Target, integration host factor subunit alpha from Bacillota: MNKNELLEKVSLASGLTKKESEAAINAFLETLTDVLKAGDKISLKGFGTFEVRTREARMGRNPRTGETMEIAASKVPAFKASSALKNVVNGK

Starting minibinder: SNGEWVRGMSREEKIKLLEFHYFLIDILLEKARGEKDEERRRRLLEVASAIRDRADEVIEELQ

The predicted pose of the binder on its target:
Amino acid sequence: MNKNELLEKVSLASGLTKKESEAAINAFLETLTDVLKAGDKISLKGFGTFEVRTREARMGRNPRTGETMEIAASKVPAFKASSALKNVVNGK
Amino acid sequence: SNGEWVRGMSREEKIKLLEFHYFLIDILLEKARGEKDEERRRRLLEVASAIRDRADEVIEELQ
């Protein structure tokens, strides 16, 4: 399923036009991006939580030189599904 | 347009749809508050208003 197909389903389910649904979904994605960029999280009741997880700096080896090098800390956006969503996916 | 589009929904499904409508409205209003471009702010508010009209139709069908 691509974004256009999703918007058609949202439009049908919400009673909105496709243009209105697109504006709402784009605003949602922009808001989600801004929240995660700020290091915050957003919880959607009955669905899950979008959050940022930190991967700590660690030591690795440079494959070309064999020298030990630091692999820098990084941030990874993540989703933690609620128990309600997990149940729905498993037919409960 | 007058609520017929929700007539086949259960009460629980209608309540969930209202939660979705209000969630989208809140997002659109927050984006509009921070939007400096007057034309884009107006468009965001117009969509929020359209969603409110759809939510009002769902509420009518819950009565």

The structures and binding outcomes described here were all computed, with no experimental measurements behind them.

## Candidate 1: Lys31Arg and Ala50Ser

With Lys31Arg in the binder's first helix and Ala50Ser in its second, predicted binding moved upward. Arg31 kept the lysine's salt bridges to target Glu30 and Asp34 and also lay against target Ala27. Ser50 still rested on target Glu20, but its hydroxyl added a hydrogen bond that alanine could not make. Elsewhere, binder Leu17 gained contact with target Ser14, and binder Arg54 with target Leu16. Either mutation could have supplied the improvement, and both were carried forward in the new incumbent, the best design so far.

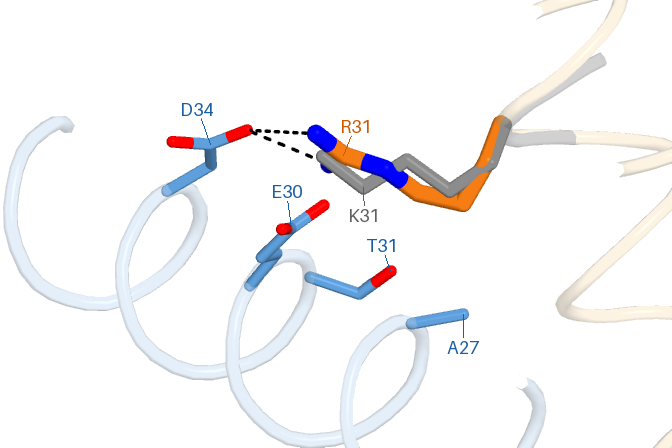
Lys31Arg, with the old side chain in gray, the new one in orange, and target Ala27, Glu30, Thr31 and Asp34 in blue. In every panel, a dashed line is a polar contact in that particular model; the text goes by what most predictions agree on, which may be fewer bonds.

## Candidate 2: Arg31Gln

Carrying Arg31Gln, the design was predicted to be a weaker binder than the incumbent. Glutamine stayed against target Ala27 and formed a hydrogen bond to target Thr31, but the salt bridges to Glu30 and Asp34 disappeared, as did the contact between binder Arg54 and target Leu16. A neutral hydrogen bond was apparently a poor exchange for charge pairing, so Arg31 stayed.

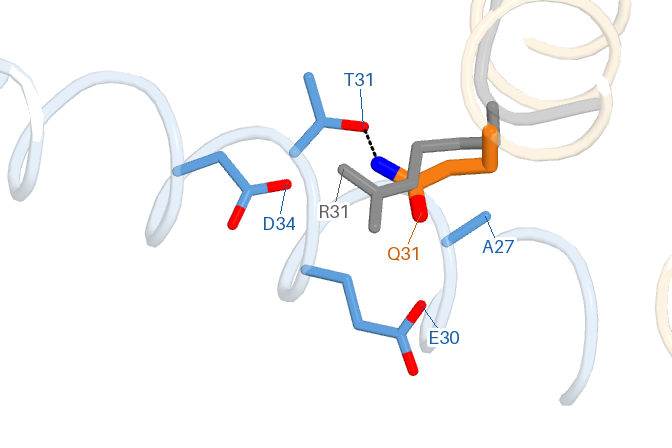
Arg31Gln beside target Ala27, Glu30, Thr31 and Asp34.

## Candidate 3: Val47Ser and Arg54Lys

With Val47Ser and Arg54Lys in its second helix, the modelled binder bound worse than the incumbent. Valine had rested against target Glu20 and Ala23, whereas the smaller, polar serine only grazed Ala23. Lys54 kept the arginine's contact with target Leu16 but traded Gly15 for Glu20. Lost nonpolar packing was a plausible cause, although the two effects could not be separated. Neither mutation was kept.

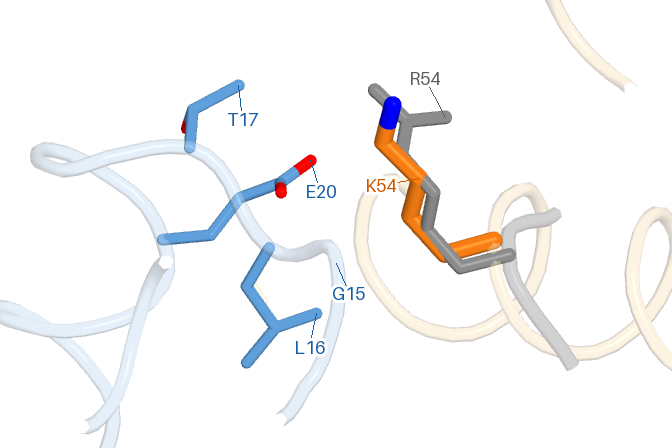
Arg54Lys with target Gly15, Leu16, Thr17 and Glu20.

## Candidate 4: Leu17Pro and Phe23Leu

By prediction, Leu17Pro and Phe23Leu, both in the first helix, left the binder holding the target far less tightly. Binder Leu17 had touched target Ser14, and binder Phe23 had nestled against the hydrophobic target residues Phe28 and Leu44. The mutant could not be placed reliably on the target. Proline may have disrupted the helix, leucine may have filled the aromatic ring's space poorly, or both. The pair was discarded.

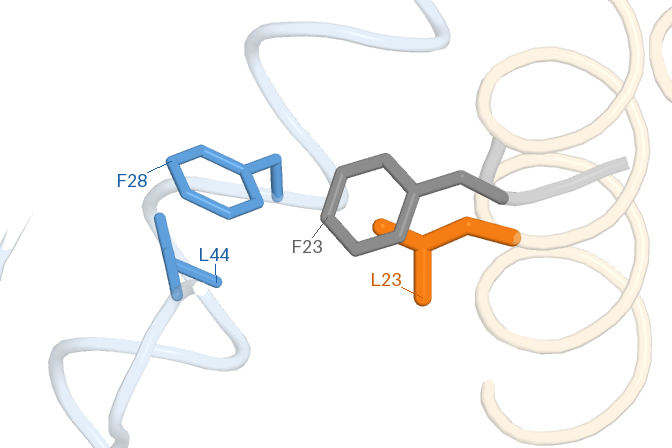
Phe23Leu with target Phe28 and Leu44.

## Candidate 5: Arg43Trp

For Arg43Trp, in the second helix, the direction of predicted binding was upward. The arginine had made no lasting contact with the target, while tryptophan reached target Ala23. Binder Ser50 lost its packing against target Glu20, and binder Arg54 its contact with target Leu16, but covering a small nonpolar side chain with a broad ring seemingly outweighed those losses. Trp43 became part of the incumbent.

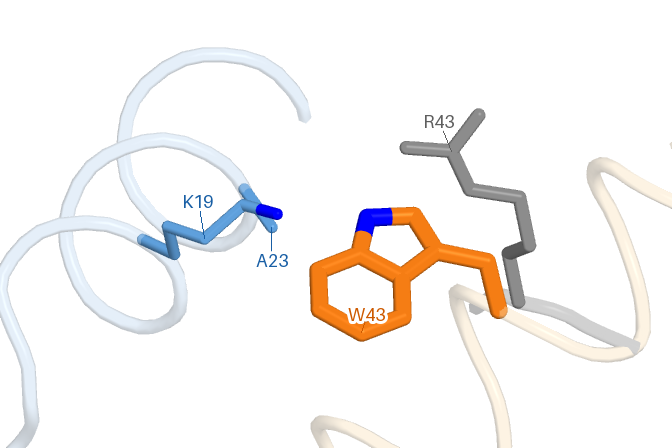
Arg43Trp near target Lys19 and Ala23.

## Candidate 6: Leu17Lys

Carrying Leu17Lys, the design was expected to be a weaker binder than the incumbent. This first-helix leucine had only brushed target Ala13 and Ser14. Lysine donated a hydrogen bond to the Ala13 backbone, and binder Trp5 also gained contact with that alanine. These added contacts did not explain the decline; perhaps a charged group sat less comfortably here than a nonpolar one. Leu17 was retained.

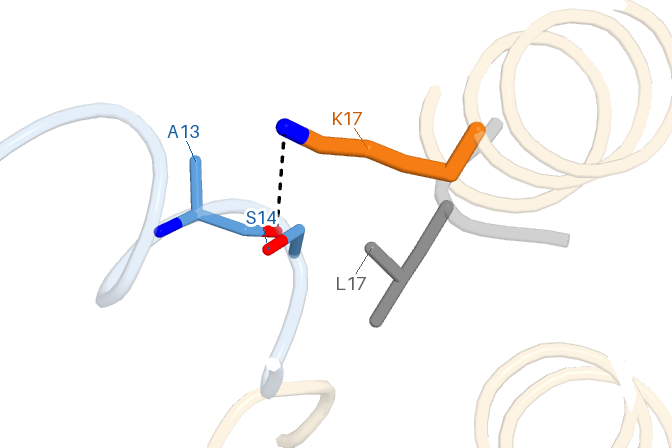
Leu17Lys beside target Ala13 and Ser14.

## Candidate 7: Arg31Glu

With Arg31Glu, the binder was computed to bind far worse than the incumbent. Arginine had paired with target Glu30 and Asp34, and with glutamate in its place no trustworthy bound arrangement emerged. Those target acids lay about a helical turn apart on the same face, so a negative charge opposite them probably turned attraction into repulsion. The incumbent stood.

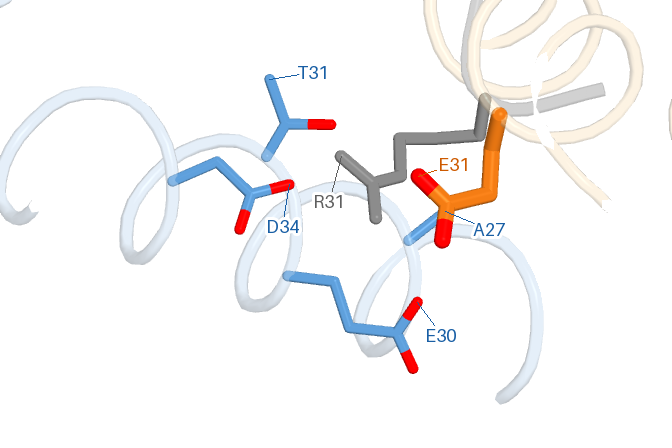
Arg31Glu with target Ala27, Glu30, Thr31 and Asp34.

## Candidate 8: Arg31Gln alongside Trp43

Arg31Gln, now made in the incumbent containing Trp43, left the binder attached less tightly in the prediction. Glutamine again kept contact with target Ala27 and replaced the salt bridges with a hydrogen bond to target Thr31. Binder Ile27 also reached that threonine, without making up the difference. Taken together, the variants at binder position 31 suggested an order of positive over neutral over negative, and arginine remained.

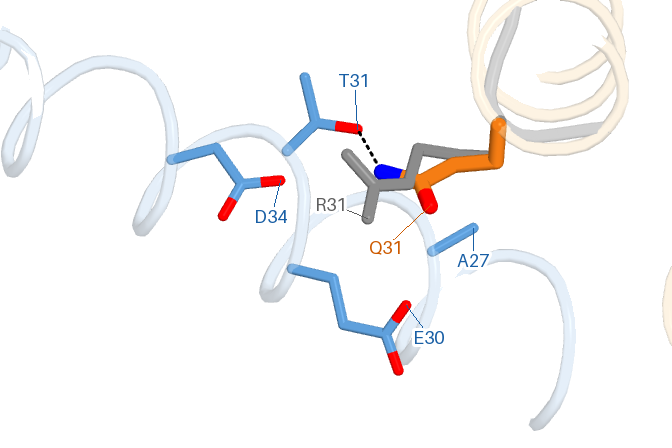
Arg31Gln near target Ala27, Glu30, Thr31 and Asp34.

## Candidate 9: Phe20Met and Val47Lys

With Phe20Met in the first helix and Val47Lys in the second, predicted binding moved steeply downward. Binder Phe20 had lain against target Ser14, and binder Val47 against target Glu20 and Ala23. The new complex was too uncertain for its contacts to be read. Removing an aromatic ring or putting a charge into a packed position could each have been responsible, and neither mutation went forward.

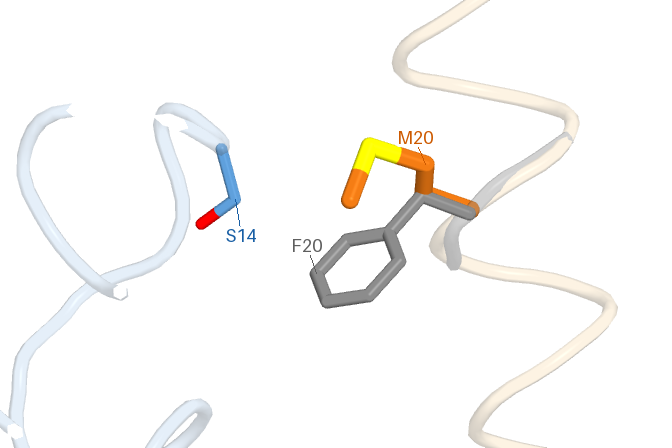
Phe20Met near target Ser14, with the old binder laid onto the new pose.

## Candidate 10: Arg40Lys

Carrying Arg40Lys in the second helix, the design was predicted to be about as strong a binder as the incumbent. Arginine had formed a salt bridge with target Glu30, whereas lysine found no consistent partner. That bridge therefore seemed to contribute little, possibly because binder Arg31 already engaged the same glutamate. With nothing gained, Arg40 stayed.

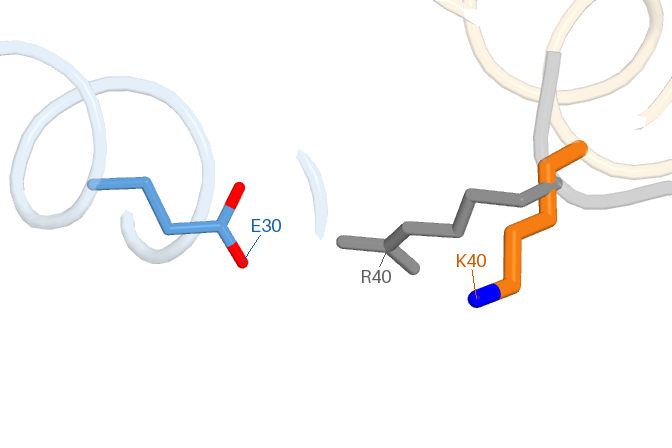
Arg40Lys with target Glu30.

## Candidate 11: Arg54Asn

With Arg54Asn in the second helix, the modelled binder bound far worse than the incumbent. Arginine had lain against Gly15 in a target loop, and the asparagine variant had no dependable placement. The shorter side chain may have failed to reach the loop, and asparagine also tends to destabilize helices. The modest original contact did not by itself account for so large a loss. Arg54 was kept.

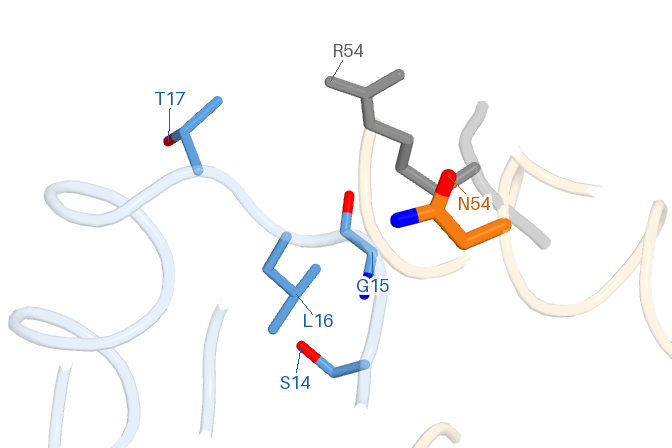
Arg54Asn with target Ser14, Gly15, Leu16 and Thr17.

## Candidate 12: Val47Met

Val47Met was expected to leave the binder holding the target about as tightly as before. Methionine preserved the valine's contacts with target Glu20 and Ala23 and extended to Lys19. Binder Leu28 gained contact with target Ala23, and binder Ser50 and Ile51 settled against target Glu20, while binder Arg54 left target Gly15. The site evidently had room for a longer nonpolar side chain, but wider contact brought no clear benefit, and Val47 remained.

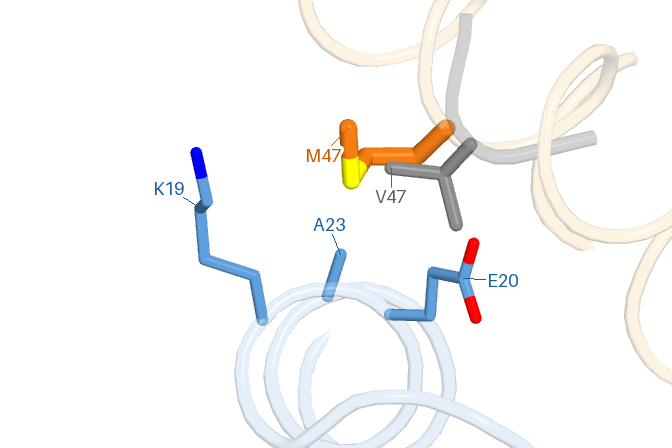
Val47Met beside target Lys19, Glu20 and Ala23.

## Candidate 13: Met9Val

For Met9Val, in the loop preceding the binder's first helix, the direction of predicted binding was downward. Methionine had just reached target Ala13, and the shorter, branched valine made no persistent contact. So faint an interaction hardly explained the result; methionine may also have supported the binder's own loop. The mutation was dropped.

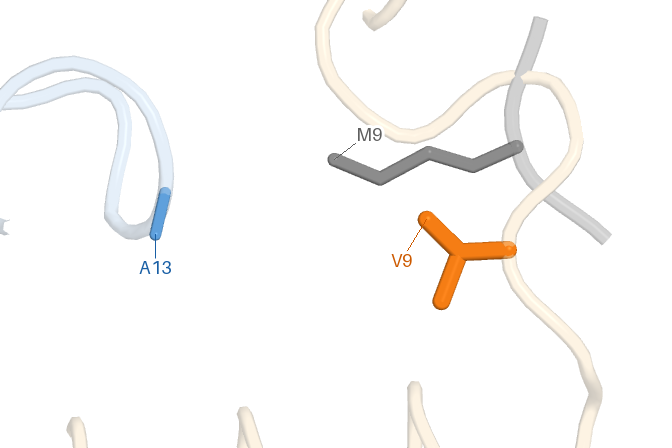
Met9Val with target Ala13.

## Candidate 14: Ile27Trp and Val47Ile

Carrying Ile27Trp in the first helix and Val47Ile in the second, the design was predicted to be a far weaker binder than the incumbent. Binder Ile27 had fitted against target Ala27 and Phe28; tryptophan kept Phe28 but exchanged Ala27 for target Thr31 and Ile42. Ile47 added target Lys19 to the valine's contacts. Binder Leu28 gained target Ala23 and Ala27, and binder Arg54 shifted from target Gly15 to Leu16.

Since position 47 had tolerated methionine, the bulky tryptophan was the likelier cause, perhaps by altering how the helices sat together. It was not tested alone, however, and both mutations were set aside.

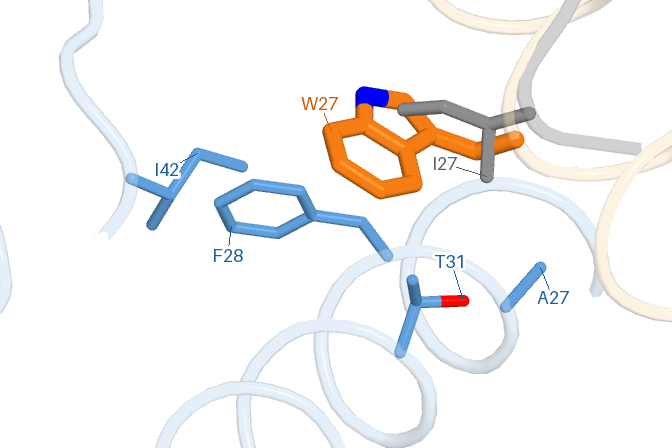
Ile27Trp among target Ala27, Phe28, Thr31 and Ile42.

## Candidate 15: Ile51Thr

With Ile51Thr in the second helix, the binder was computed to bind better than the incumbent. Isoleucine had pressed against target Leu16, which threonine only skimmed. No new contact explained the gain, though a smaller, more polar side chain may have been easier to accommodate beside the target loop. Thr51 joined the incumbent.

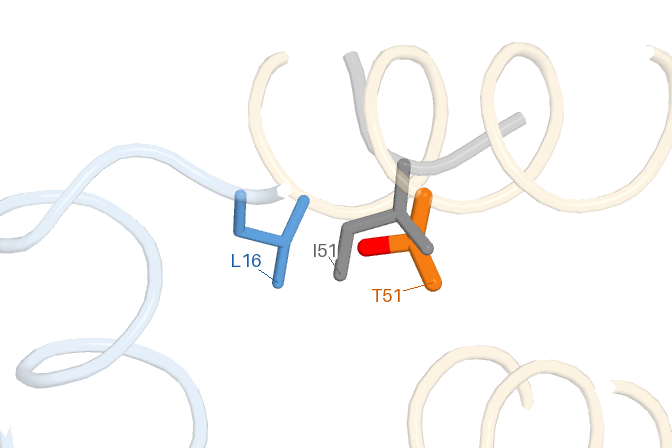
Ile51Thr beside target Leu16.

## Candidate 16: Leu24Glu

By prediction, Leu24Glu left the binder holding the target far less tightly. This first-helix leucine had covered target Ala24, and the glutamate variant found no convincing position on the target. An alanine methyl group offers nothing to compensate a carboxylate for losing its surrounding water, which probably made the site unsuitable. Leu24 stayed.

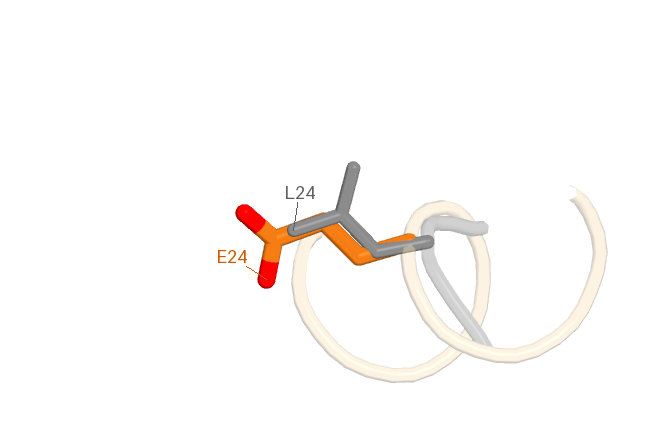
Leu24Glu, with the old binder laid onto the new pose and no target residue close enough to be drawn.

## Candidate 17: Leu24Lys

With Leu24Lys, predicted binding moved sharply downward. The leucine's fit against target Ala24 again gave way to a complex too uncertain to interpret. Because both signs of charge fared badly, the likely requirement at this binder position was nonpolar character. The incumbent was unchanged.

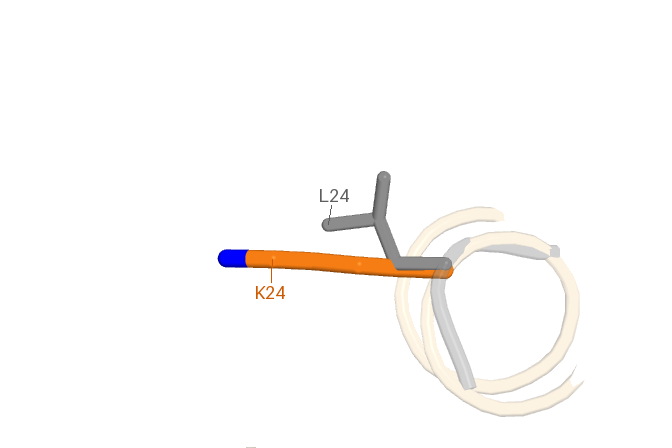
Leu24Lys, with the old binder overlaid on the new pose and no target residue near enough to show.

## Candidate 18: Leu28Trp

Carrying Leu28Trp, the design was expected to be a far weaker binder than the incumbent. Binder Leu28, a turn along the first helix from Leu24, had also rested on target Ala24, and the tryptophan variant yielded no reliable binding mode. Both side chains are hydrophobic, so size and shape were the more plausible problem. Leu28 was retained.

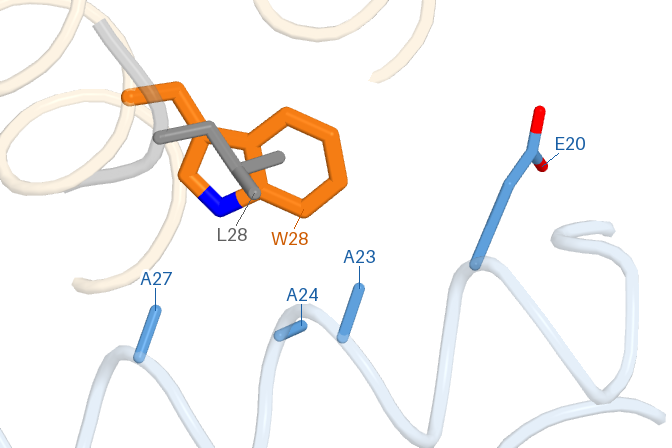
Leu28Trp with target Glu20, Ala23, Ala24 and Ala27.

## The final design and what the predictions favored

The best design overall was candidate 15: SNGEWVRGMSREEKIKLLEFHYFLIDILLERARGEKDEERRRWLLEVASSTRDRADEVIEELQ

It carried Lys31Arg, Arg43Trp, Ala50Ser and Ile51Thr, and was predicted to bind far better than the starting design, with a confidently modelled interface.

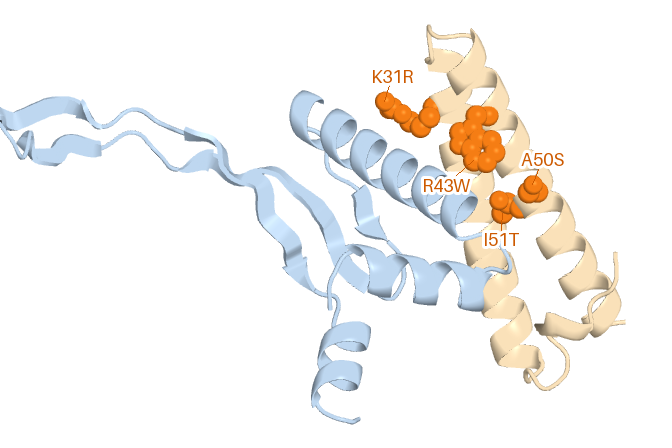
The whole final complex, with the target in pale blue, the binder in pale orange, and side chains that differ from the start as orange spheres.

The predictions favored a closely fitted nonpolar face on the binder's first helix: Phe23 against target Phe28 and Leu44, Ile27 against target Ala27 and Phe28, and Leu24 and Leu28 against target Ala24. Beside that face, they favored a positive side chain at binder position 31, paired with target Glu30 and Asp34. The salt bridge from binder Arg40 appeared dispensable.

On the second helix, they favored tryptophan at position 43, which ended up against target Lys19, Glu20 and Ala23, and threonine over isoleucine at 51. Position 47 accepted valine or methionine, and Ser50 supplied a hydrogen bond to target Glu20, though its separate value was unknown. At the target loop, binder Arg54 lay against Gly15 and was much preferred to asparagine. Nearby, binder Trp5 covered target Ser14 and Gly15 and binder His21 hydrogen-bonded to the Ser14 backbone, but neither was varied.

The binder changes to avoid, according to the predictions, were charge at position 24, loss or reversal of the positive charge at 31, tryptophan's bulk at 28 and probably at 27, and asparagine at 54. Even the lightly contacting Met9 and Leu17 were preferred to valine and lysine, respectively. Overall, the predictions rewarded side chains of suitable size and charge more consistently than they rewarded extra contacts.